# Building a Nanobody Interface on the Edge of a SPOR Domain

A flat, mixed protein surface poses an awkward chemical problem. Here a greasy strip of isoleucine lies among acidic side chains, and beside it runs a strand whose backbone can still form hydrogen bonds. A binder must cover the grease, answer the negative charge and satisfy the backbone, all at once.

The target is a SPOR domain-containing protein from Cellvibrionaceae; SPOR domains are best known for binding bacterial peptidoglycan. The binder is a nanobody. Every structure and every effect on binding described here was computed from models, and none has been tested by experiment.

Target sequence: MQATIVYGFDSAQVASRFLNRVRASDFRGVKASFRQGGTQVRIVYPLAELDGYDSTCADLDELASALDGIEISHQ

Starting nanobody: QVQLQESGGGLVQAGGSLRLSCAASGSVTSINPMGWYRQAPGKQREFVAISRGTRTLYAGSVKGRFTISRDNAKNTVYLQMNSLEPEDTAVYYCNVILRSRTYWGQGTQVTVSA

Modelled complex:
Amino acid sequence: MQATIVYGFDSAQVASRFLNRVRASDFRGVKASFRQGGTQVRIVYPLAELDGYDSTCADLDELASALDGIEISHQ
Amino acid sequence: QVQLQESGGGLVQAGGSLRLSCAASGSVTSINPMGWYRQAPGKQREFVAISRGTRTLYAGSVKGRFTISRDNAKNTVYLQMNSLEPEDTAVYYCNVILRSRTYWGQGTQVTVSA
């Protein structure tokens, strides 16, 4: 099963920095792409934990928060 | 679970203003992002604005015209829309993100006439 998060950032430069950090991290099966003129980053990732804590989402949120990003959607 | 109730939509002339409200029920707090999307006929739903804590983000097309604000005591988010243009015509949806899931309101119609 896959989940999708979109993160928004103040600028394309910051969004690019976030994407670079995601790609440098040890996330398995994560696909990332830019949206909306490069200020948003869409992350598609496998959701393995059905009954509990989504550790991938938590780790991504921590990376995004360090760059003042906000989760703008999650599916 | 979470319920969202939107209000404030309507018909307005270009250059006018509207204020949308969205009240959230349940266990929503200021750390849960709350925001607005819109969908014009035949188009995909698009991001407008979002608030989390003291931080806000806007779509480029609405910066300087729209202001999001939040009353955490009421779990209510507002969208002040100024200098409205016909291109702002859409159904506006409130959302909240809680526990890795997005919850949506029913939508409120905003129509901007030339």

Residues are numbered sequentially along each chain shown, not by an antibody scheme. In the starting model, the nanobody's Pro33 (CDR1), Ile50 and Arg52 (CDR2) lay against the target's Ile70, and Ile50 also met Ile72. Leu57 filled a pocket formed by Gly8, Phe9, Asp10 and Ile70, while Arg55 paired with the acid Asp68. From the framework, Phe47 covered Ile72 and the Tyr37 side chain hydrogen-bonded to that residue's backbone. CDR3 ran along the target's strand from Glu71 to His74. This design was the first reference; each step below altered the reference of the moment.

## Step 1: Arg55 to Ser, Asn95 to Glu, Ile97 to Met, Thr102 to Ile

Arg55 in CDR2 formed a salt bridge with the target's Asp68. In CDR3, the Asn95 side chain hydrogen-bonded to the backbone of Ile72, Ile97 rested on Glu71, Ile72 and Ser73, and Thr102 bonded to the His74 backbone through both its own backbone and its side chain.

With all four mutations, predicted binding was far weaker, and the reference stayed as it was. The model no longer placed the nanobody reliably, so there were no new contacts to read. One likely contributor is Ile102, whose hydrocarbon side chain cannot replace threonine's hydrogen bond.

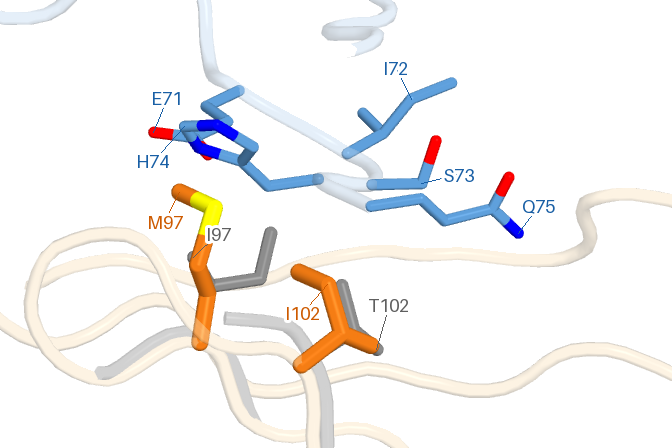
Ile97 to Met and Thr102 to Ile laid onto the reference pose, with the old side chains in gray, the new ones in orange and the target's residues, including Glu71, Ile72, Ser73 and His74, in blue. Throughout, dashed lines are the polar contacts of just the one model drawn; the text counts only contacts that most of the models share.

## Step 2: Pro33 to Arg, Ser100 to His, Arg101 to Ile, Thr102 to Asp

Pro33 sat against the target's Ile70. Ser100 touched His74 and hydrogen-bonded to it through its backbone, Arg101 only grazed His74, and Thr102 held the two bonds described above.

The modelled interface deteriorated severely, so the reference was kept. Again no dependable placement emerged. Arg33 probably contributed, since it would set a charged side chain against the greasy Ile70, but the four changes cannot be separated.

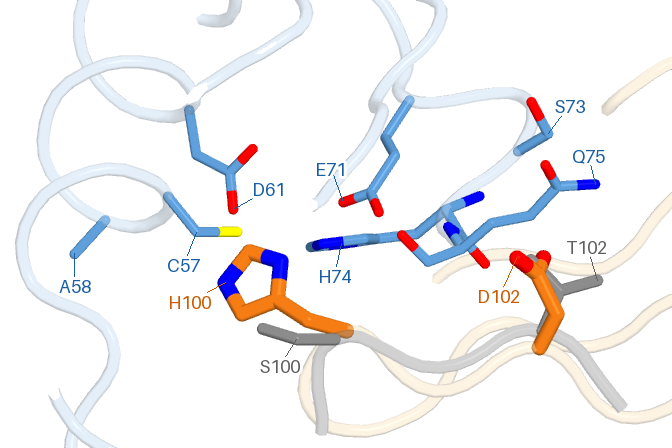
Ser100 to His and Thr102 to Asp laid onto the reference pose, near the target's Cys57, Ser73 and His74.

## Step 3: Ile50 to Leu, Arg52 to Leu, Arg55 to Gly, Asn95 to Gly

Three of these residues belong to CDR2. Ile50 covered Ile70 and Ile72, Arg52 lay along Ile70, and Arg55 paired with Asp68. Asn95, in CDR3, bonded to the Ile72 backbone.

This combination was also predicted to bind far more weakly, and it was set aside. The model gave no trustworthy arrangement to inspect. Glycine at 55 has no positive charge to offer Asp68, which may explain part of the loss.

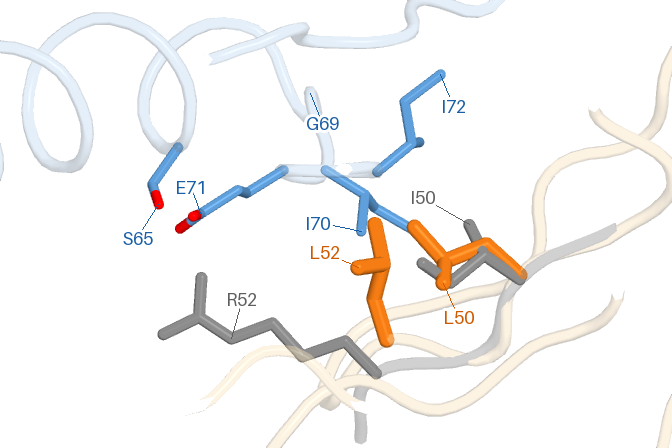
Ile50 to Leu and Arg52 to Leu laid onto the reference pose, around the target's Ile70 and Ile72.

## Step 4: Val28 to Ile, Ser100 to Tyr

Val28 in CDR1 had no steady contact with the target. Ser100 was a small residue resting on His74, with its backbone hydrogen-bonded there.

Predicted binding became stronger, and this double mutant became the new reference. Tyr100 kept the backbone bond and now reached Asp54 and Cys57 as well as His74. The larger aromatic side chain probably accounts for much of the gain, because Ile28 still touched nothing, although the two mutations were not tested apart.

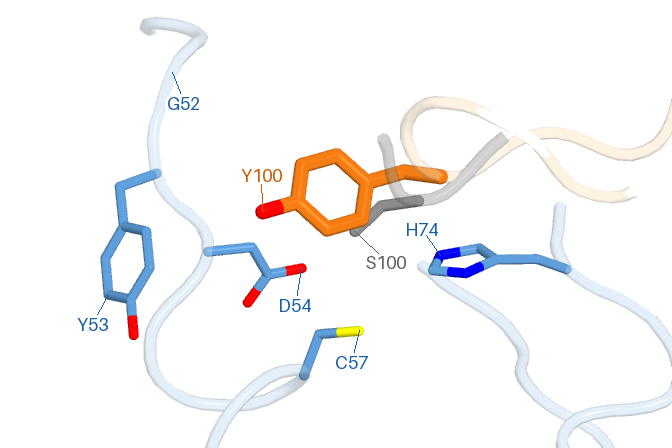
Ser100 to Tyr beside the target's Asp54, Cys57 and His74.

## Step 5: Arg55 to Phe, Thr102 to Leu

In the new reference, Arg55 formed its salt bridge with Asp10, while its side chain hydrogen-bonded to the backbone of Asp68 and lay against Asp68 and Ile70. Thr102 still held the His74 backbone in two ways.

The pair weakened predicted binding by a wide margin, and the reference did not change. The nanobody could no longer be positioned with confidence. Both replacements are hydrophobic, so the likeliest losses are arginine's charge pairing and threonine's side-chain bond.

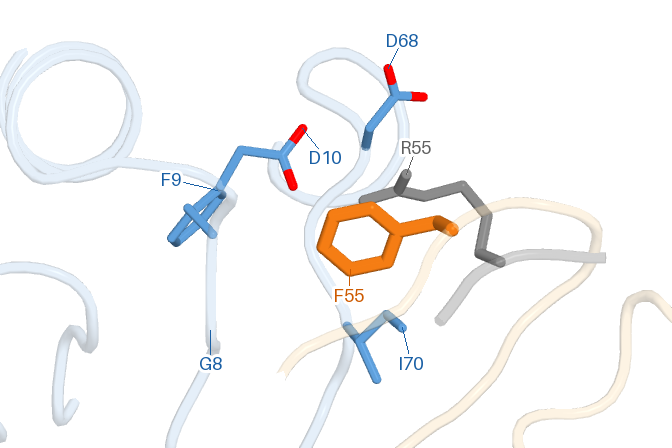
Arg55 to Phe near the target's Asp10, Asp68 and Ile70.

## Step 6: Arg55 to Lys, Ile97 to Tyr, Arg101 to Lys, Thr102 to Gln

Arg55 and Thr102 had the roles just described. Ile97 nestled against Glu71, Ile72 and Ser73, and Arg101 brushed His74.

A large predicted loss followed, and the mutant was discarded. No reliable pose was left to show why. Lysine preserves the positive charge at 55 and 101, so charge loss is a poor explanation; the much bulkier Tyr97 is a plausible culprit, though an unproven one.

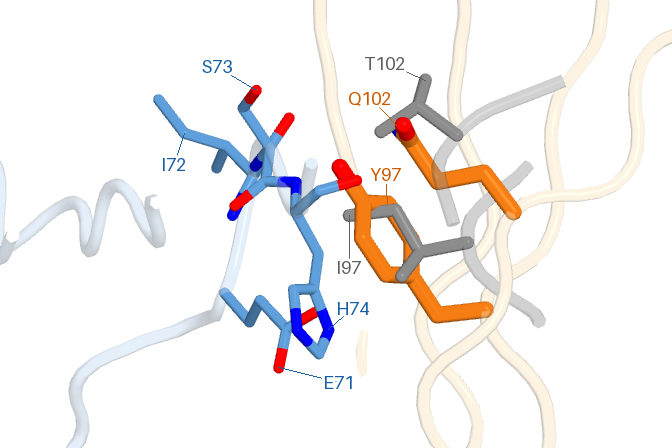
Ile97 to Tyr and Thr102 to Gln along the target's Glu71, Ile72, Ser73 and His74.

## Step 7: Arg101 to Ile

This mutation stood alone. Arg101, near the end of CDR3, made only marginal contact with the target's His74.

The modelled interface deteriorated, plainly rather than drastically, and Arg101 was retained. Ile101 grazed His74 just as arginine had, so the contacts do not account for the result. Losing a positive charge near an acid-rich surface is one possible reason.

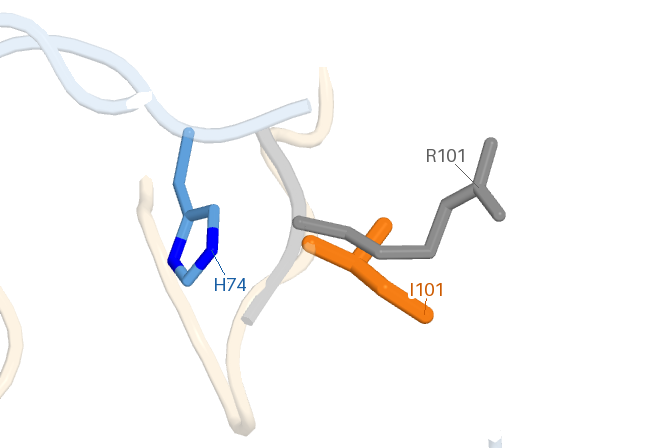
Arg101 to Ile beside the target's His74.

## Step 8: Asn95 to Leu

Asn95 was also changed alone. In the current reference it did little more than brush Ile72, without the steady hydrogen bond seen in the starting model.

The modelled interface improved, and Leu95 was carried forward. It too only brushed Ile72, so the contacts show no clear cause. A nonpolar side chain may simply be more at ease beside isoleucine than an amide with no steady partner.

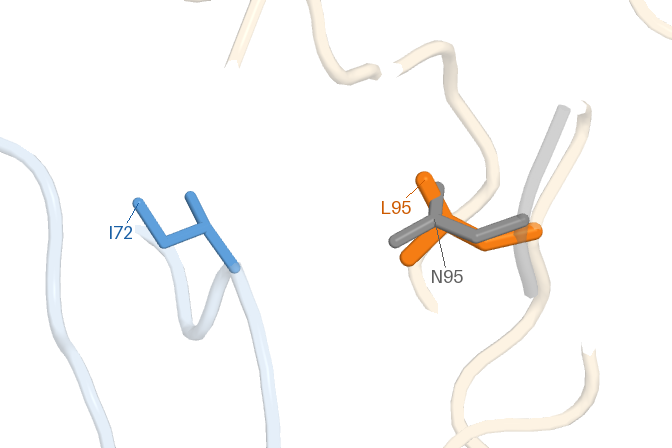
Asn95 to Leu beside the target's Ile72.

## Step 9: Thr54 to Asp

Thr54 sits in CDR2 but had no steady contact with the target. Aspartate would add a negative charge there.

Predicted binding was essentially unchanged, and the reference kept its threonine. Asp54 of the nanobody, not to be confused with the target's own Asp54, also touched nothing steadily, which fits the neutral result.

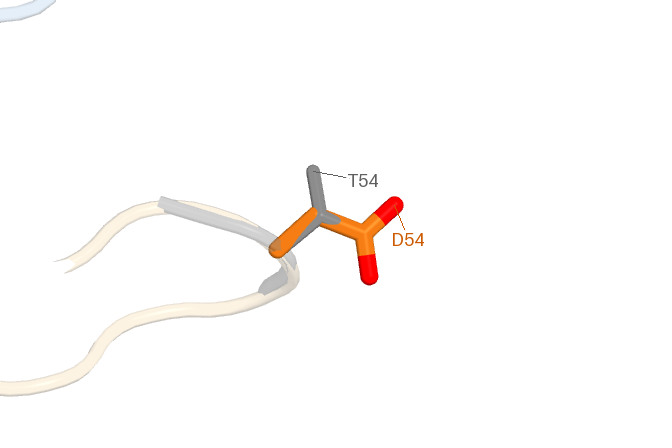
Thr54 to Asp in the nanobody's CDR2, with no target residue close enough to be drawn.

## Step 10: Ile31 to Asp, Leu95 to Asn, Arg99 to Ser, Tyr100 to Gly

Ile31 (CDR1) and Arg99 (CDR3) had no steady target contacts, and Leu95 merely brushed Ile72. Tyr100 did far more: its side chain now hydrogen-bonded to the backbone of the target's Asp54, it lay against Asp54, Cys57 and His74, and its backbone bonded to His74.

The result was a large predicted loss, and the reference stood. Asn95 regained a hydrogen bond to the Ile72 backbone, and Arg52 exchanged a hydrogen bond with Ser65 for a salt bridge with Asp61. Neither offset the damage. Gly100 only skimmed His74, so the missing aromatic side chain is the likeliest reason.

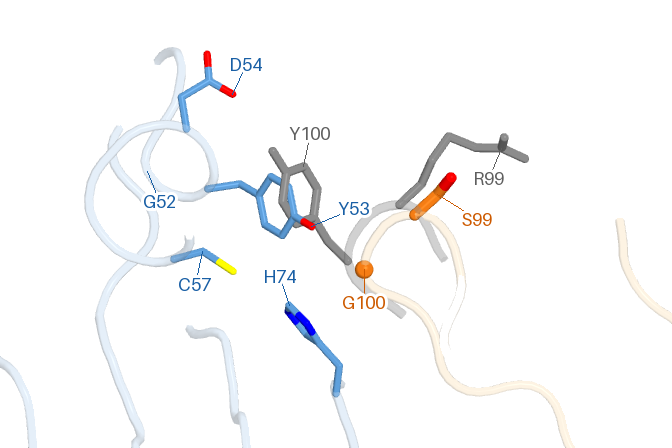
Tyr100 to Gly and Arg99 to Ser near the target's Asp54, Cys57 and His74.

## Step 11: Thr56 to Val, Tyr100 to His, Arg101 to Lys, Thr102 to Ser

Thr56 in CDR2 skimmed Asp10 and Ile70. Tyr100 had the broad contacts just described, Arg101 grazed His74, and Thr102 bonded twice to the His74 backbone.

Predicted binding was far weaker, and none of the four was adopted. Ser102 kept both bonds and Lys101 still grazed His74, while Val56 lost its slight touch on Asp10. His100 kept Cys57, His74 and the backbone bond but let go of Asp54. That shorter reach may matter most, although the size of the drop is not fully explained.

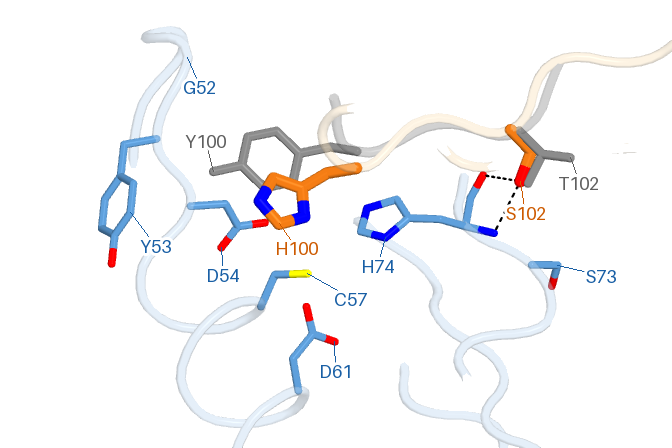
Tyr100 to His and Thr102 to Ser near the target's Asp54, Cys57 and His74.

## Step 12: Ile97 to Phe, Arg101 to Gly

Ile97 remained seated on Glu71, Ile72 and Ser73 in the middle of the CDR3 contact. Arg101 lay at its margin, just touching His74.

The modelled interface deteriorated sharply, and the reference was unchanged. The nanobody's position became uncertain, leaving no contacts to compare. Phenylalanine is hydrophobic like isoleucine but larger, so a poor fit at 97 is a reasonable inference; the loss of Arg101 may also have contributed.

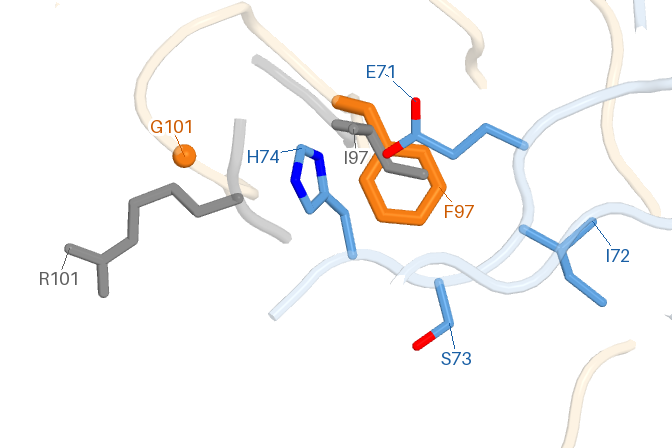
Ile97 to Phe and Arg101 to Gly along the target's Glu71, Ile72, Ser73 and His74.

## Step 13: Arg55 to Lys, Leu95 to Phe, Tyr100 to Gln, Arg101 to Ile

In this reference Arg55 paired with Asp68. Leu95 brushed Ile72, Tyr100 joined Asp54, Cys57 and His74, and Arg101 grazed His74.

The four together were predicted to bind much more weakly and were dropped. Lys55 paired with Asp10 instead, still resting on Asp68 and Ile70, and Phe95 touched Ile72 as lightly as leucine had. Gln100 kept Cys57 and His74 but lost Asp54 and its backbone bond, Ile101 lost its touch on His74, and unchanged Thr102 lost its backbone-to-backbone bond. Without an aromatic ring at 100, this end of CDR3 was probably held less well.

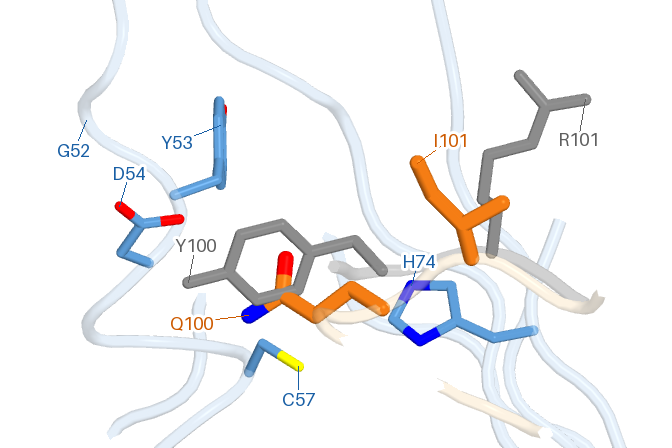
Tyr100 to Gln and Arg101 to Ile near the target's Asp54, Cys57 and His74.

## Step 14: Ile31 to Asp, Gly53 to Asn, Thr54 to Asp, Leu98 to Ala

None of these residues touched the target steadily. Ile31 belongs to CDR1, Gly53 and Thr54 to CDR2, and Leu98 to CDR3.

Predicted binding grew stronger, and all four mutations entered the reference. The new residues made no steady contacts either, but unchanged Arg52 gave up its hydrogen bond with Ser65 for a salt bridge with Asp61. Pairing opposite charges may explain some of the gain. The same exchange had appeared in Step 10, which also contained Ile31 to Asp, but that link is only suggestive.

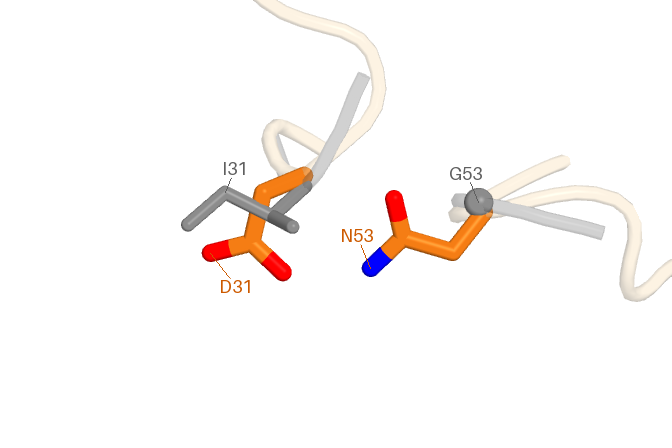
Ile31 to Asp and Gly53 to Asn in the nanobody, with no target residue close enough to be drawn.

## Step 15: Ile50 to Pro, Arg55 to Tyr

Ile50 covered the target's Ile70 and Ile72. Arg55 rested on Asp68 and formed a salt bridge with it.

Predicted binding fell steeply, and both original residues stayed. The model offered no secure placement of the mutant. Tyrosine is neutral and cannot replace the salt bridge, a probable part of the problem, while proline's separate effect remains unknown.

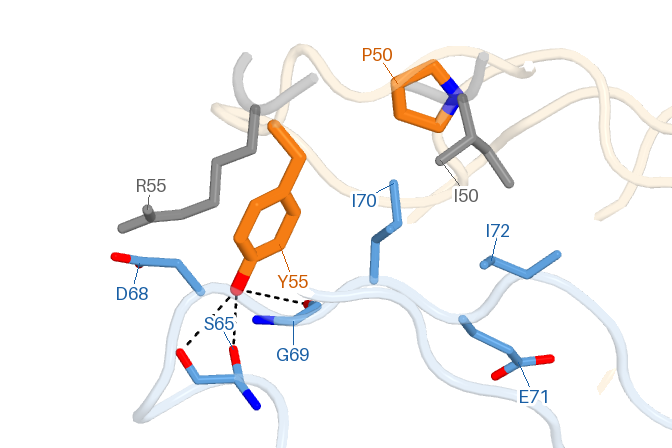
Arg55 to Tyr and Ile50 to Pro near the target's Asp68, Ile70 and Ile72.

## Step 16: Arg55 to Lys, Tyr100 to Ser

Arg55 held Asp68, and Tyr100 spanned Asp54, Cys57 and His74. The second mutation restored the serine of the starting design.

The modelled interface deteriorated, though less than in the severest cases, and the reference was retained. Lys55 kept both the packing and the salt bridge with Asp68. Ser100 kept His74 and the backbone bond but lost Asp54 and Cys57, so the smaller side chain at 100 is the likelier cause.

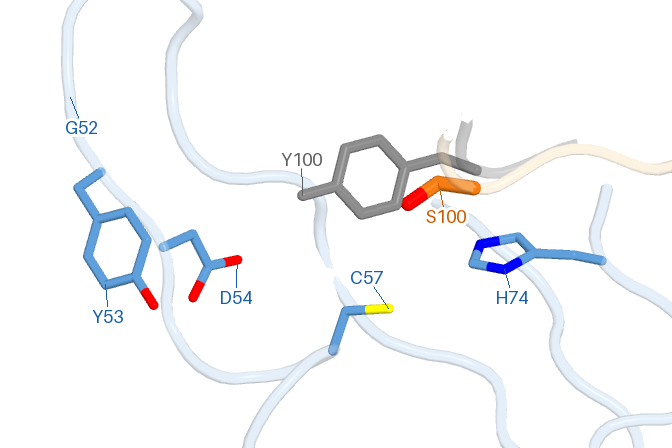
Tyr100 to Ser near the target's Asp54, Cys57 and His74.

## Step 17: Asp31 to Asn, Asn53 to Gly, Ala98 to Arg, Tyr100 to Gly

The first three residues had no steady target contacts. Tyr100 still made its hydrogen bonds and its broad contact with Asp54, Cys57 and His74.

Predicted binding was weaker, and the reference held. Asn31, Gly53 and Arg98 touched nothing steadily, while Gly100 merely skimmed His74 and Gln75. Removing the tyrosine side chain is again the simplest explanation, though not an isolated one.

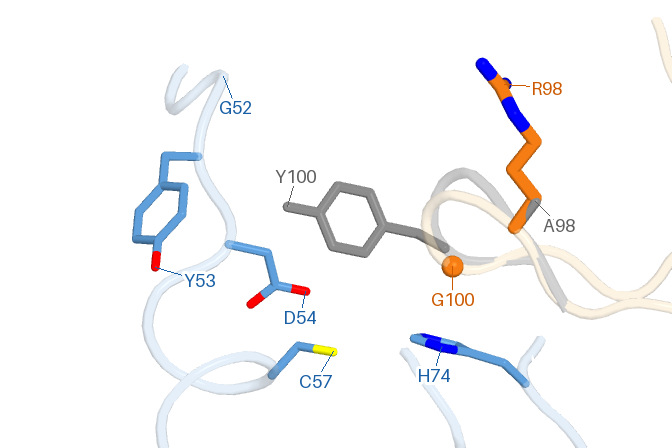
Tyr100 to Gly and Ala98 to Arg near the target's Asp54, Cys57 and His74.

## Step 18: Pro33 to Leu, Arg52 to Asn, Thr56 to Ile, Leu57 to Tyr

Pro33 lay on Ile70. Arg52 also rested there and paired with Asp61, Thr56 skimmed Asp10 and Ile70, and Leu57 filled the pocket of Gly8, Phe9, Asp10 and Ile70.

The modelled interface deteriorated greatly, and the mutant was rejected. No dependable pose remained. Neutral Asn52 cannot form arginine's salt bridge, and this may be one cause among several.

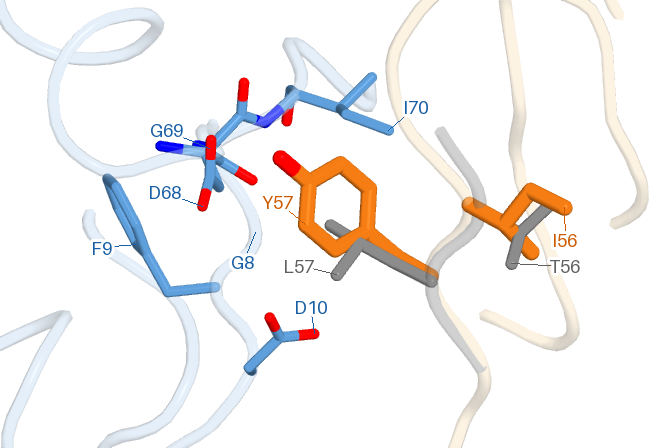
Leu57 to Tyr and Thr56 to Ile laid onto the reference pose, around the target's Phe9, Asp10 and Ile70.

## The final design

The best design overall was the one reached in Step 14, which combined the mutations adopted in Steps 4, 8 and 14. Its predicted binding was far stronger than that of the starting nanobody.

Final nanobody: QVQLQESGGGLVQAGGSLRLSCAASGSITSDNPMGWYRQAPGKQREFVAISRNDRTLYAGSVKGRFTISRDNAKNTVYLQMNSLEPEDTAVYYCLVIARYRTYWGQGTQVTVSA

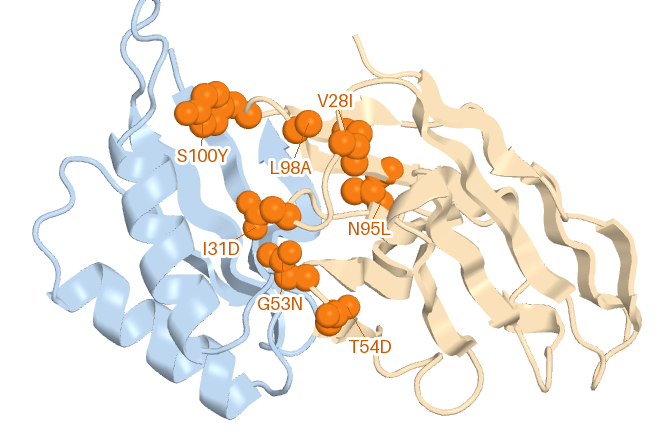
The whole final complex, with the target in pale blue, the nanobody in pale orange and the side chains that differ from the start as orange spheres.

## What this target wants from a binder

The predictions favor a compact hydrophobic center. Pro33, Ile50, Leu57 and Ile97, with Phe47 from the framework, cover the target's Ile70, Ile72 and their neighbors. Every replacement tried at 33, 50, 57 and 97 accompanied a large loss, but always alongside other mutations, so caution there is better supported than any ranking of substitutes.

Around that center, positive charge suits the acids. Arg55 answers Asp68 or Asp10, and Arg52 can answer Asp61. Neutral residues at either position appeared only in much weaker combinations. Lysine at 55 could keep a salt bridge, yet it was never tested alone. Arg101 is worth keeping: its change to isoleucine was harmful by itself, even though its contact is slight.

At position 100, a large aromatic side chain that also forms hydrogen bonds looks best. Tyrosine reaches Asp54, Cys57 and His74, and every later move to glycine, histidine, glutamine or serine came with weaker predicted binding, always in company. Thr102 is best left alone, since its side chain and backbone both hold the His74 backbone. Serine kept those bonds, but only within a failing combination.

Position 95 favors leucine over asparagine, the one gain here that came from a single mutation. Residues off the interface can matter too: the changes at 31, 53, 54 and 98 helped as a group, although Thr54 to Asp alone did nothing noticeable. What the predictions advise against is stripping charge from 52 or 55, shrinking the side chain at 100, or disturbing several central contacts at once.